# Side-chain swaps in a minibinder against an MBL fold metallo-hydrolase

The target was a metallo-hydrolase of the metallo-β-lactamase (MBL) fold from Glycomycetaceae. The site consisted mainly of β-strands and loops that mixed hydrophobic, polar and acidic residues.

Target sequence: MTENRNPALRRRNLLKGTGVAAVAATATAGGVAAAQADTAGVRLRWLGTNAWEFTTESATVLIDPWVSRFPTGAYTSGGADPETPIEVHEDVIDEHLPKADIILVTHGHWDHIADVPYLARRSGATVLGTETHLNLLRAMDAPDAQLSQVGGGELYQFDGYTVEVFRSSHSASGEHKRILFGGTRPAKVPPRPRRIKDLVEGGSLTYLIDFGGVSFFNMGSANFHHHEIEGVRPTVLFLQPGGGHTPDYVERALEATGHPPFVVASHWDDFDQPLTEPAVKGGDWEALRDRVAAASPDTEFLLLDHLESHDF

Starting minibinder, 71 residues: MKEEKEVEVEVDGGTYRVYIEQNPNGKKFFVRFRIDRGEYGSKGREIRKKIAKEVTKRLSTEEEFRELLDE

Structure prediction before any mutation:
């Protein structure tokens, strides 16, 4: 099945899930559809993990673009092996991520940042991240001239869209995921990262991408600072499964963002499994869906499969 | 990427310091700023968007402002 439809809880196939996906895309995009007819719509594509591609006629924006997907043991009882060598699979990156104008880094862990040095060099994209994220990238030969340090509170105006940056808390180094690679690398470029443990969290950021009628809010991890995102009202909120988080994360995020029209499940796959196959569940997205439905009954829940696109 | 350029922008009766950094590989730019009048939430975000629009307008209409970024 080559359906380009949202995964309405079907194997990326014919069957319409909630049916609201098609209506919501059209209805939600009412004003956006008119703008998109003039400047092109926004295509959202999932690349596994928190890796997302946003495409318009004039721009390609990436968040945490990691497609090399070398196995680490992340979804085994022992967790990811800290000594796993970092592998950058340039041919896989070239196949799935041919373009990038802007790359947004939420934090410095391998499953978010490891492909960014190659992507930046090949594409010429501007990369946003904390001081630590940028120092990790410098250590892996990312071009310094393309790196823009952020820490939260910045607004970037690009041609046809904006990116707003927010400081987050409870980065992916929290105990719920057993990610122990915390810390920062201030002041100097560190030795080149060679094992996944060398890619430290370095502070966490969230991003609001606004294409002028449709906006996307990605938190990078399952936490946030309520005060930092006061007044953020996205069209699409990305949420991760709540399996390793406090019980209230999903509900607090929905309330803080004003019960957005859409929630997209992120970072729910077992990323030791191939990107080119249907996603294997690593996190409990059914529980996430049910919590969203209970806390925000008017919000449409979207579950994309690997490499699946959804137009807004 | 060269050094940031600092300017002041007036929006809704407020004066805001704006730091401008240009993408070295193109004509795209971004605005980094701090809001001197501590507005938070949706109101603060609204002011930041107006600042971005004003900067974009000045870049398109004012030679002196464009010259600021030619360095």

Binding was never measured, and all structures and outcomes described here came from computational prediction. Each mutant was built on the current lead, meaning the best design up to that point, and was compared with it.

## N25L + T61N

The predicted effect of N25L + T61N was negative. Binder Asn25, in a loop, had hydrogen-bonded to the backbone of target Gly124, whereas Thr61 in the binder's second helix had no persistent contact. The mutant could not be placed reliably on the target. A leucine side chain cannot form that hydrogen bond, a plausible cause, although the swaps were not tested separately. Neither was kept.

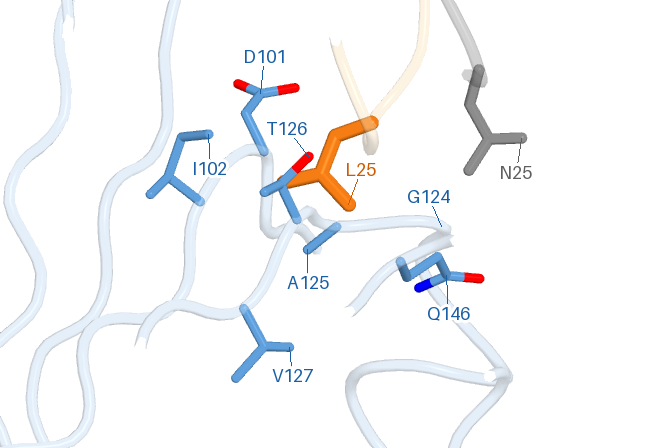
N25L, overlaid on the earlier pose near target Gly124, Ala125 and Thr126, with the old side chain in gray, the new one in orange and target residues in blue. Throughout, dashed lines are the polar contacts of just the one model drawn; the text counts only contacts that most of the models share.

## R45Y + A52Y

Computed binding went down with R45Y + A52Y. In the binder's second helix, Arg45 had formed a salt bridge with target Glu164, hydrogen-bonded to the Gly231 backbone and rested against Val232. Binder Ala52 had only grazed target Leu155 and Gln157. No dependable binding mode emerged for the mutant, possibly because tyrosine lacks the positive charge that paired with Glu164. The starting design remained the current lead.

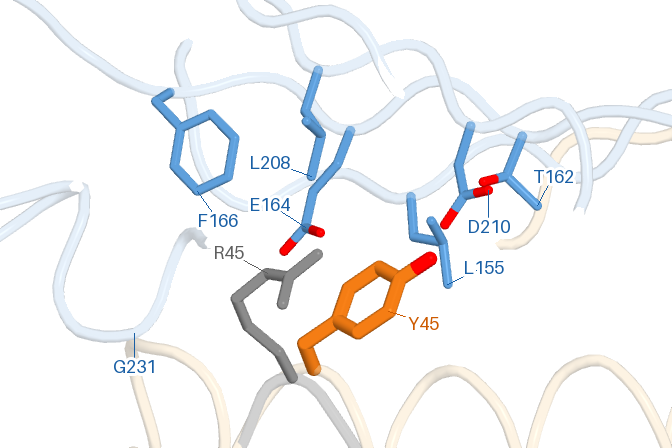
R45Y, overlaid on the earlier pose near target Glu164, Phe166 and Gly231.

## R32K + F33L

Predicted affinity was higher with R32K + F33L, which became the current lead. Both swaps lay in the binder's third strand. Lys32 kept the arginine's hydrogen bond to the backbone of target Gln149 and its contact with Glu154, but lay against Tyr156 instead of hydrogen-bonding to it. Binder Leu33 still touched target Leu155 and added a backbone-to-backbone hydrogen bond with it.

As the binder shifted, its Lys28 reached target Asp101 and its Arg48 bonded to the backbone of target Gly153. The smaller side chains may have let the binder and target strands pair more closely.

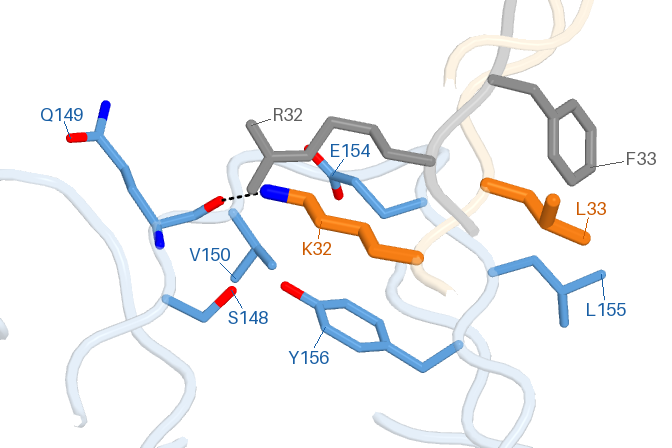
R32K + F33L with target Gln149, Glu154, Leu155 and Tyr156.

## E21R + V31H

E21R + V31H had a strongly negative predicted effect and was discarded. Glu21, in the binder's second strand, had made no lasting contact, but Val31 in the third had paired its backbone with that of target Gln157. The mutant's position on the target was uncertain. Valine favors an extended strand, so a bulkier, more polar histidine may have disturbed the pairing, though the charge reversal at position 21 could also have contributed.

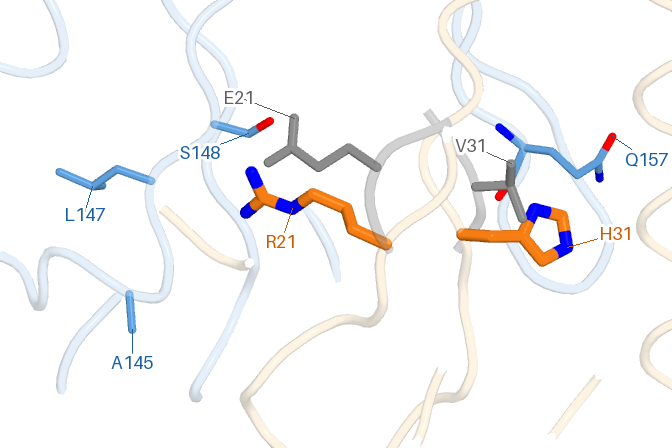
E21R + V31H with target Ala145, Leu147, Ser148 and Gln157.

## K28N + A52L

With K28N + A52L, computed binding went up, and both swaps were carried forward. Binder loop residue Lys28 had simply leaned on target Asp101. Asn28 hydrogen-bonded to the backbones of target Asp101 and Gly124 and nestled against Asp101 and Ile102. On the binder's second helix, Leu52 packed against target Leu155 and Gln157, which alanine had scarcely reached.

The binder moved, and its Leu33 lost packing with target Leu155 while keeping the backbone bond. A short amide suits exposed backbone and a larger nonpolar group can fill a gap, so either swap could have helped.

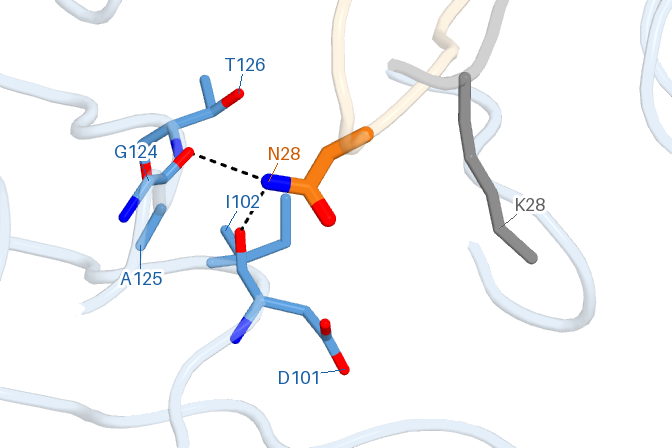
K28N with target Asp101, Ile102 and Gly124.

## K27M + L59F + D70E

Predicted affinity was lower for K27M + L59F + D70E, so the current lead stood. Binder loop residue Lys27 had hydrogen-bonded to the backbone of target Ser123 and lain against Gly124, whereas methionine only brushed Ser123. Binder positions 59 and 70, both helical, stayed out of regular contact. The altered pose gave binder Lys2 a bond to the backbone of target Leu147, which perhaps failed to make up for the loop's lost polar contact.

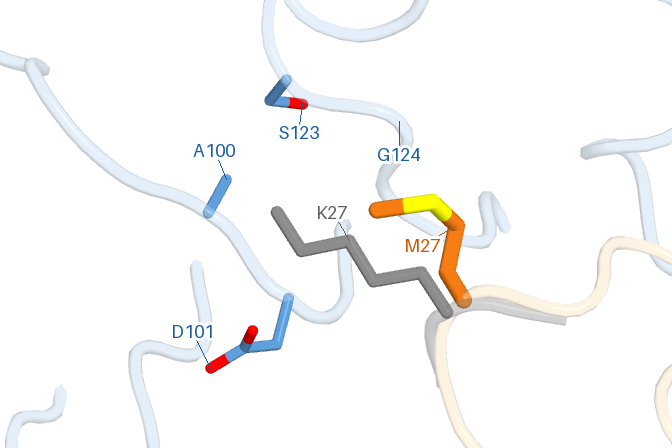
K27M with target Ala100, Asp101, Ser123 and Gly124.

## R37E + R48Y

The R37E + R48Y mutant showed lower predicted affinity and was set aside. Arg48, in the binder's second helix, had formed a salt bridge with target Glu164. Tyrosine preserved the hydrogen bond to the backbone of target Gly153 and added packing against Gly153 and Leu155, but could not replace the charge pair. The pose changed, and binder Arg45 lost packing with target Gly231.

Position 37, in the binder's first helix, had no stable contact in either design. Both swaps made the binder more negative, which probably suited this acidic patch poorly.

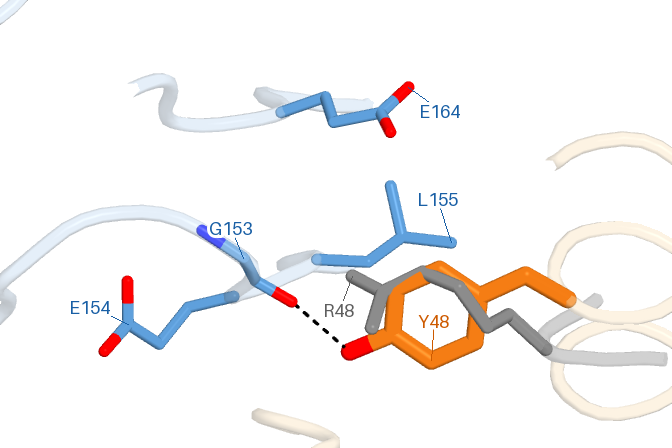
R48Y with target Gly153, Leu155 and Glu164.

## F29T + S42K + K43Y

The predicted effect of F29T + S42K + K43Y was positive, making this mutant the current lead. Binder loop residue Thr29, like the phenylalanine before it, only skimmed target Gln157, Phe158 and Asp159. Binder positions 42 and 43, at the end of the first helix and just beyond it, had no consistent contact before or after. The binder settled differently, with its Arg45 packing against target Glu164, but the swapped residues' own contacts did not explain the gain.

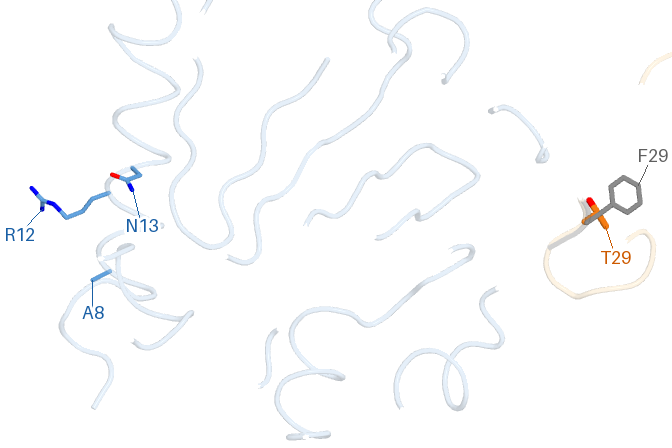
F29T with target Ala8, Arg12 and Asn13.

## M1F + L33K

Computed binding went down sharply with M1F + L33K, and neither swap was retained. The binder's terminal Met1 had rested on target Gln146, and its Leu33 had paired with the backbone of target Leu155. The prediction gave no trustworthy arrangement for the mutant. Lysine can make the same backbone bond, so any harm at position 33 presumably came from placing a charge near hydrophobic Leu155. A contribution from M1F could not be excluded.

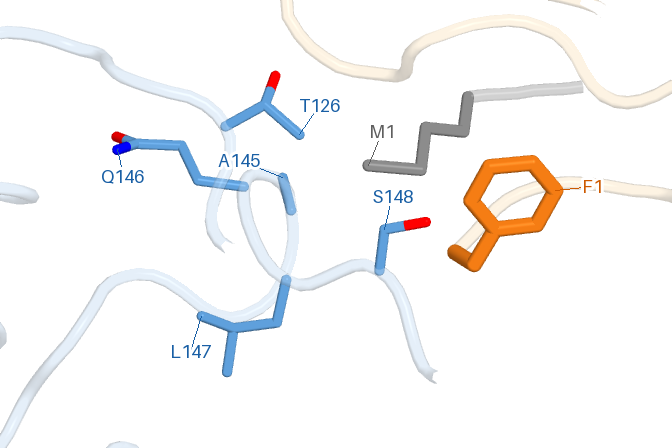
M1F, overlaid on the earlier pose near target Ala145, Gln146 and Leu147.

## R45F + K49V

Predicted affinity was far lower for R45F + K49V, which was also dropped. Binder Arg45 had linked the second helix to target Glu164, Val232 and the Gly231 backbone, while binder Lys49 by then made only glancing contact with target Leu155. The mutant could not be docked with confidence. As with the earlier tyrosine, an aromatic ring at position 45 removed a salt bridge, suggesting that the arginine mattered, although it was never changed alone.

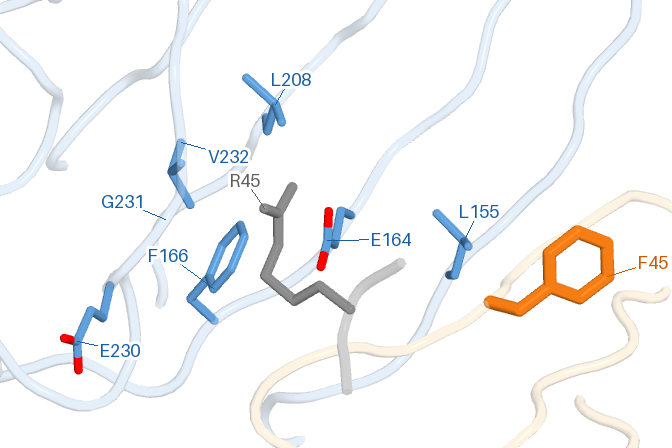
R45F, overlaid on the earlier pose near target Glu164, Phe166, Gly231 and Val232.

## E4V + L52Y + F65L

E4V + L52Y + F65L had a negative predicted effect, leaving the current lead in place. Binder Tyr52 kept the leucine's packing against target Leu155, gave up Gln157 and hydrogen-bonded to the Gly153 backbone. In the shifted complex, binder Arg48 traded its own bond to Gly153 for packing, and binder Arg45 lost packing with target Glu164.

Binder positions 4, in a loop, and 65, in the third helix, made no sustained contact in either design. The contacts did not single out a responsible swap.

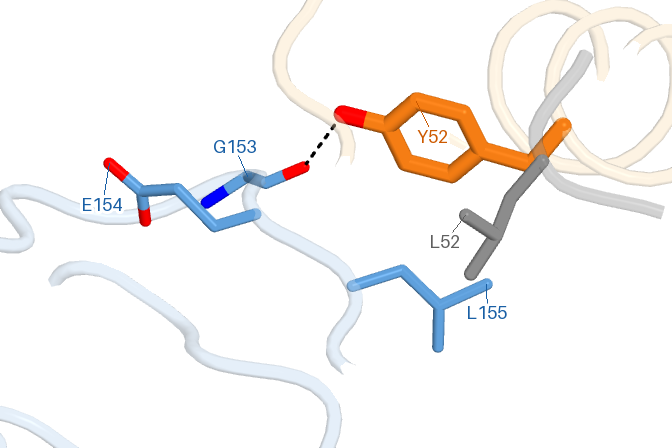
L52Y with target Gly153, Glu154 and Leu155.

## L33I + L52Y

Computed binding was essentially unchanged by L33I + L52Y, and the pair was not adopted. Binder Ile33 maintained the backbone pairing with target Leu155. Binder Tyr52 bonded to the backbone of target Gly153 and lay against Glu154, Leu155 and Glu164, but no longer Gln157.

Repositioning let binder Ile35 pair with the backbone of target Gly153 and binder Tyr40 hydrogen-bond to target Glu228. These gains may have been offset by losses, since binder Asn28 gave up its bond to target Gly124, and binder Lys32 and Arg45 lost packing with target Glu154 and Glu164, respectively.

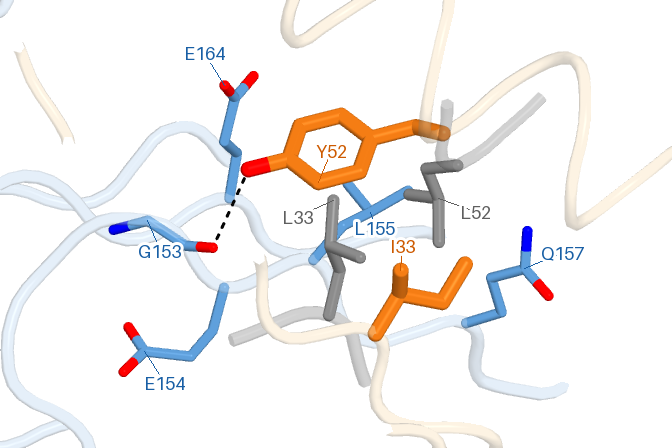
L33I + L52Y with target Gly153, Leu155, Gln157 and Glu164.

## L52Y + T56L

L52Y + T56L gave higher predicted affinity and became the current lead. Binder Tyr52 again bonded to the backbone of target Gly153 and rested on Leu155. One helical turn along, Leu56 packed against target Gln157, which threonine had hardly touched.

Binder Tyr40 gained a hydrogen bond to target Glu228, and binder Arg45 gained one to the backbone of target Glu230. Binder Arg48 exchanged its bond to target Gly153 for packing, while binder Lys32 and Arg45 lost packing with target Glu154 and Glu164, respectively.

L52Y had now accompanied negative, neutral and positive outcomes, so its partners evidently mattered. Here Leu56 may have supplied the Gln157 contact that tyrosine surrendered.

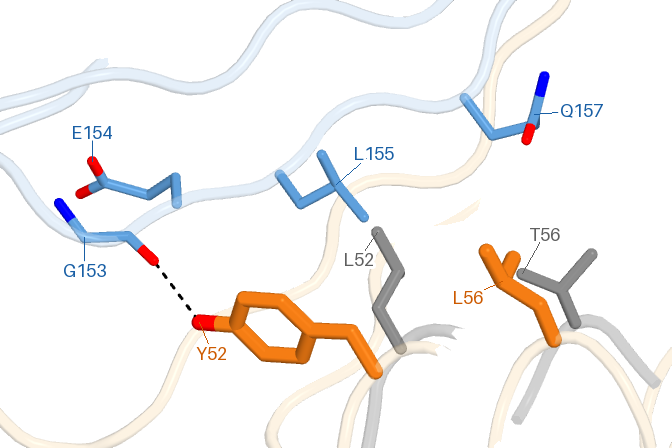
L52Y + T56L with target Gly153, Leu155 and Gln157.

## R34E + G41A

The predicted effect of R34E + G41A was roughly neutral, and the current lead was retained. Arg34, in the binder's third strand, had lain against target Glu154. Glutamate kept that contact despite bringing like charges together, which suggested that charge mattered little there. Position 41, in the binder's first helix, had no regular target contact as either glycine or alanine.

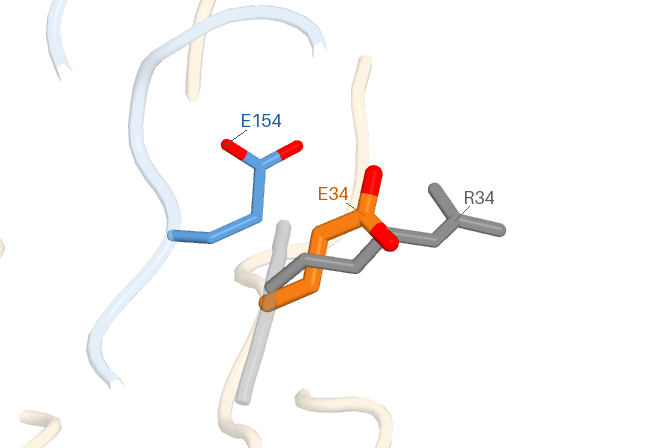
R34E with target Glu154.

## The design with K28N + F29T + R32K + F33L + S42K + K43Y + A52Y + T56L

The best design overall was the one produced by L52Y + T56L. Its predicted affinity was far higher than that of the starting design, and its interface was modelled with confidence.

Final sequence: MKEEKEVEVEVDGGTYRVYIEQNPNGKNTFVKLRIDRGEYGKYGREIRKKIYKEVLKRLSTEEEFRELLDE

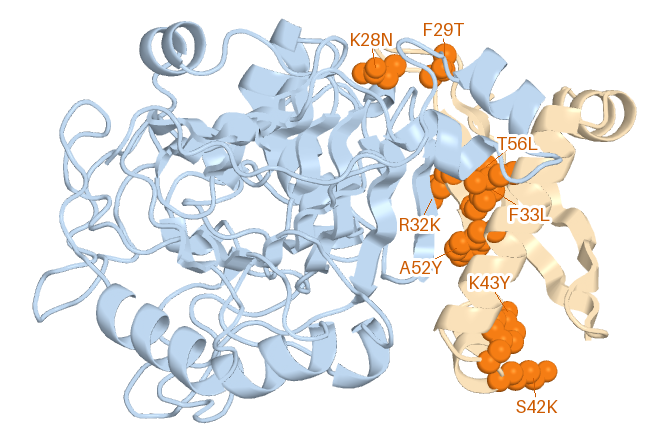
The whole final complex, with the target in pale blue, the binder in pale orange and side chains that differ from the start as orange spheres.

## What the predictions favored

The predictions favored a binder strand paired through positions 31 and 33 with the backbone of target Gln157 and Leu155. Valine suited position 31, and leucine or isoleucine suited 33. Alongside them, binder Phe30 covered target Tyr156 and Phe158, and binder Lys32 reached the backbone of target Gln149. In the preceding loop, the preferred side chains were polar ones, Lys27 and Asn28, able to bond to the target backbone around Asp101.

On the second helix, the favored designs kept arginines at 45 and 48 to pair with target Glu164, and combined Tyr52 with Leu56 to span target Gly153, Leu155 and Gln157. From the first helix, Arg37 and Tyr40 engaged target Glu228 in the final model, although Arg37 also lay near the like charge of target Arg167.

Because swaps always came in groups, the cautions are inferences. The predictions argued against histidine at 31 or lysine at 33, aromatic replacements for the arginines facing target Glu164, and nonpolar replacements for loop residues that hydrogen-bond to the target backbone.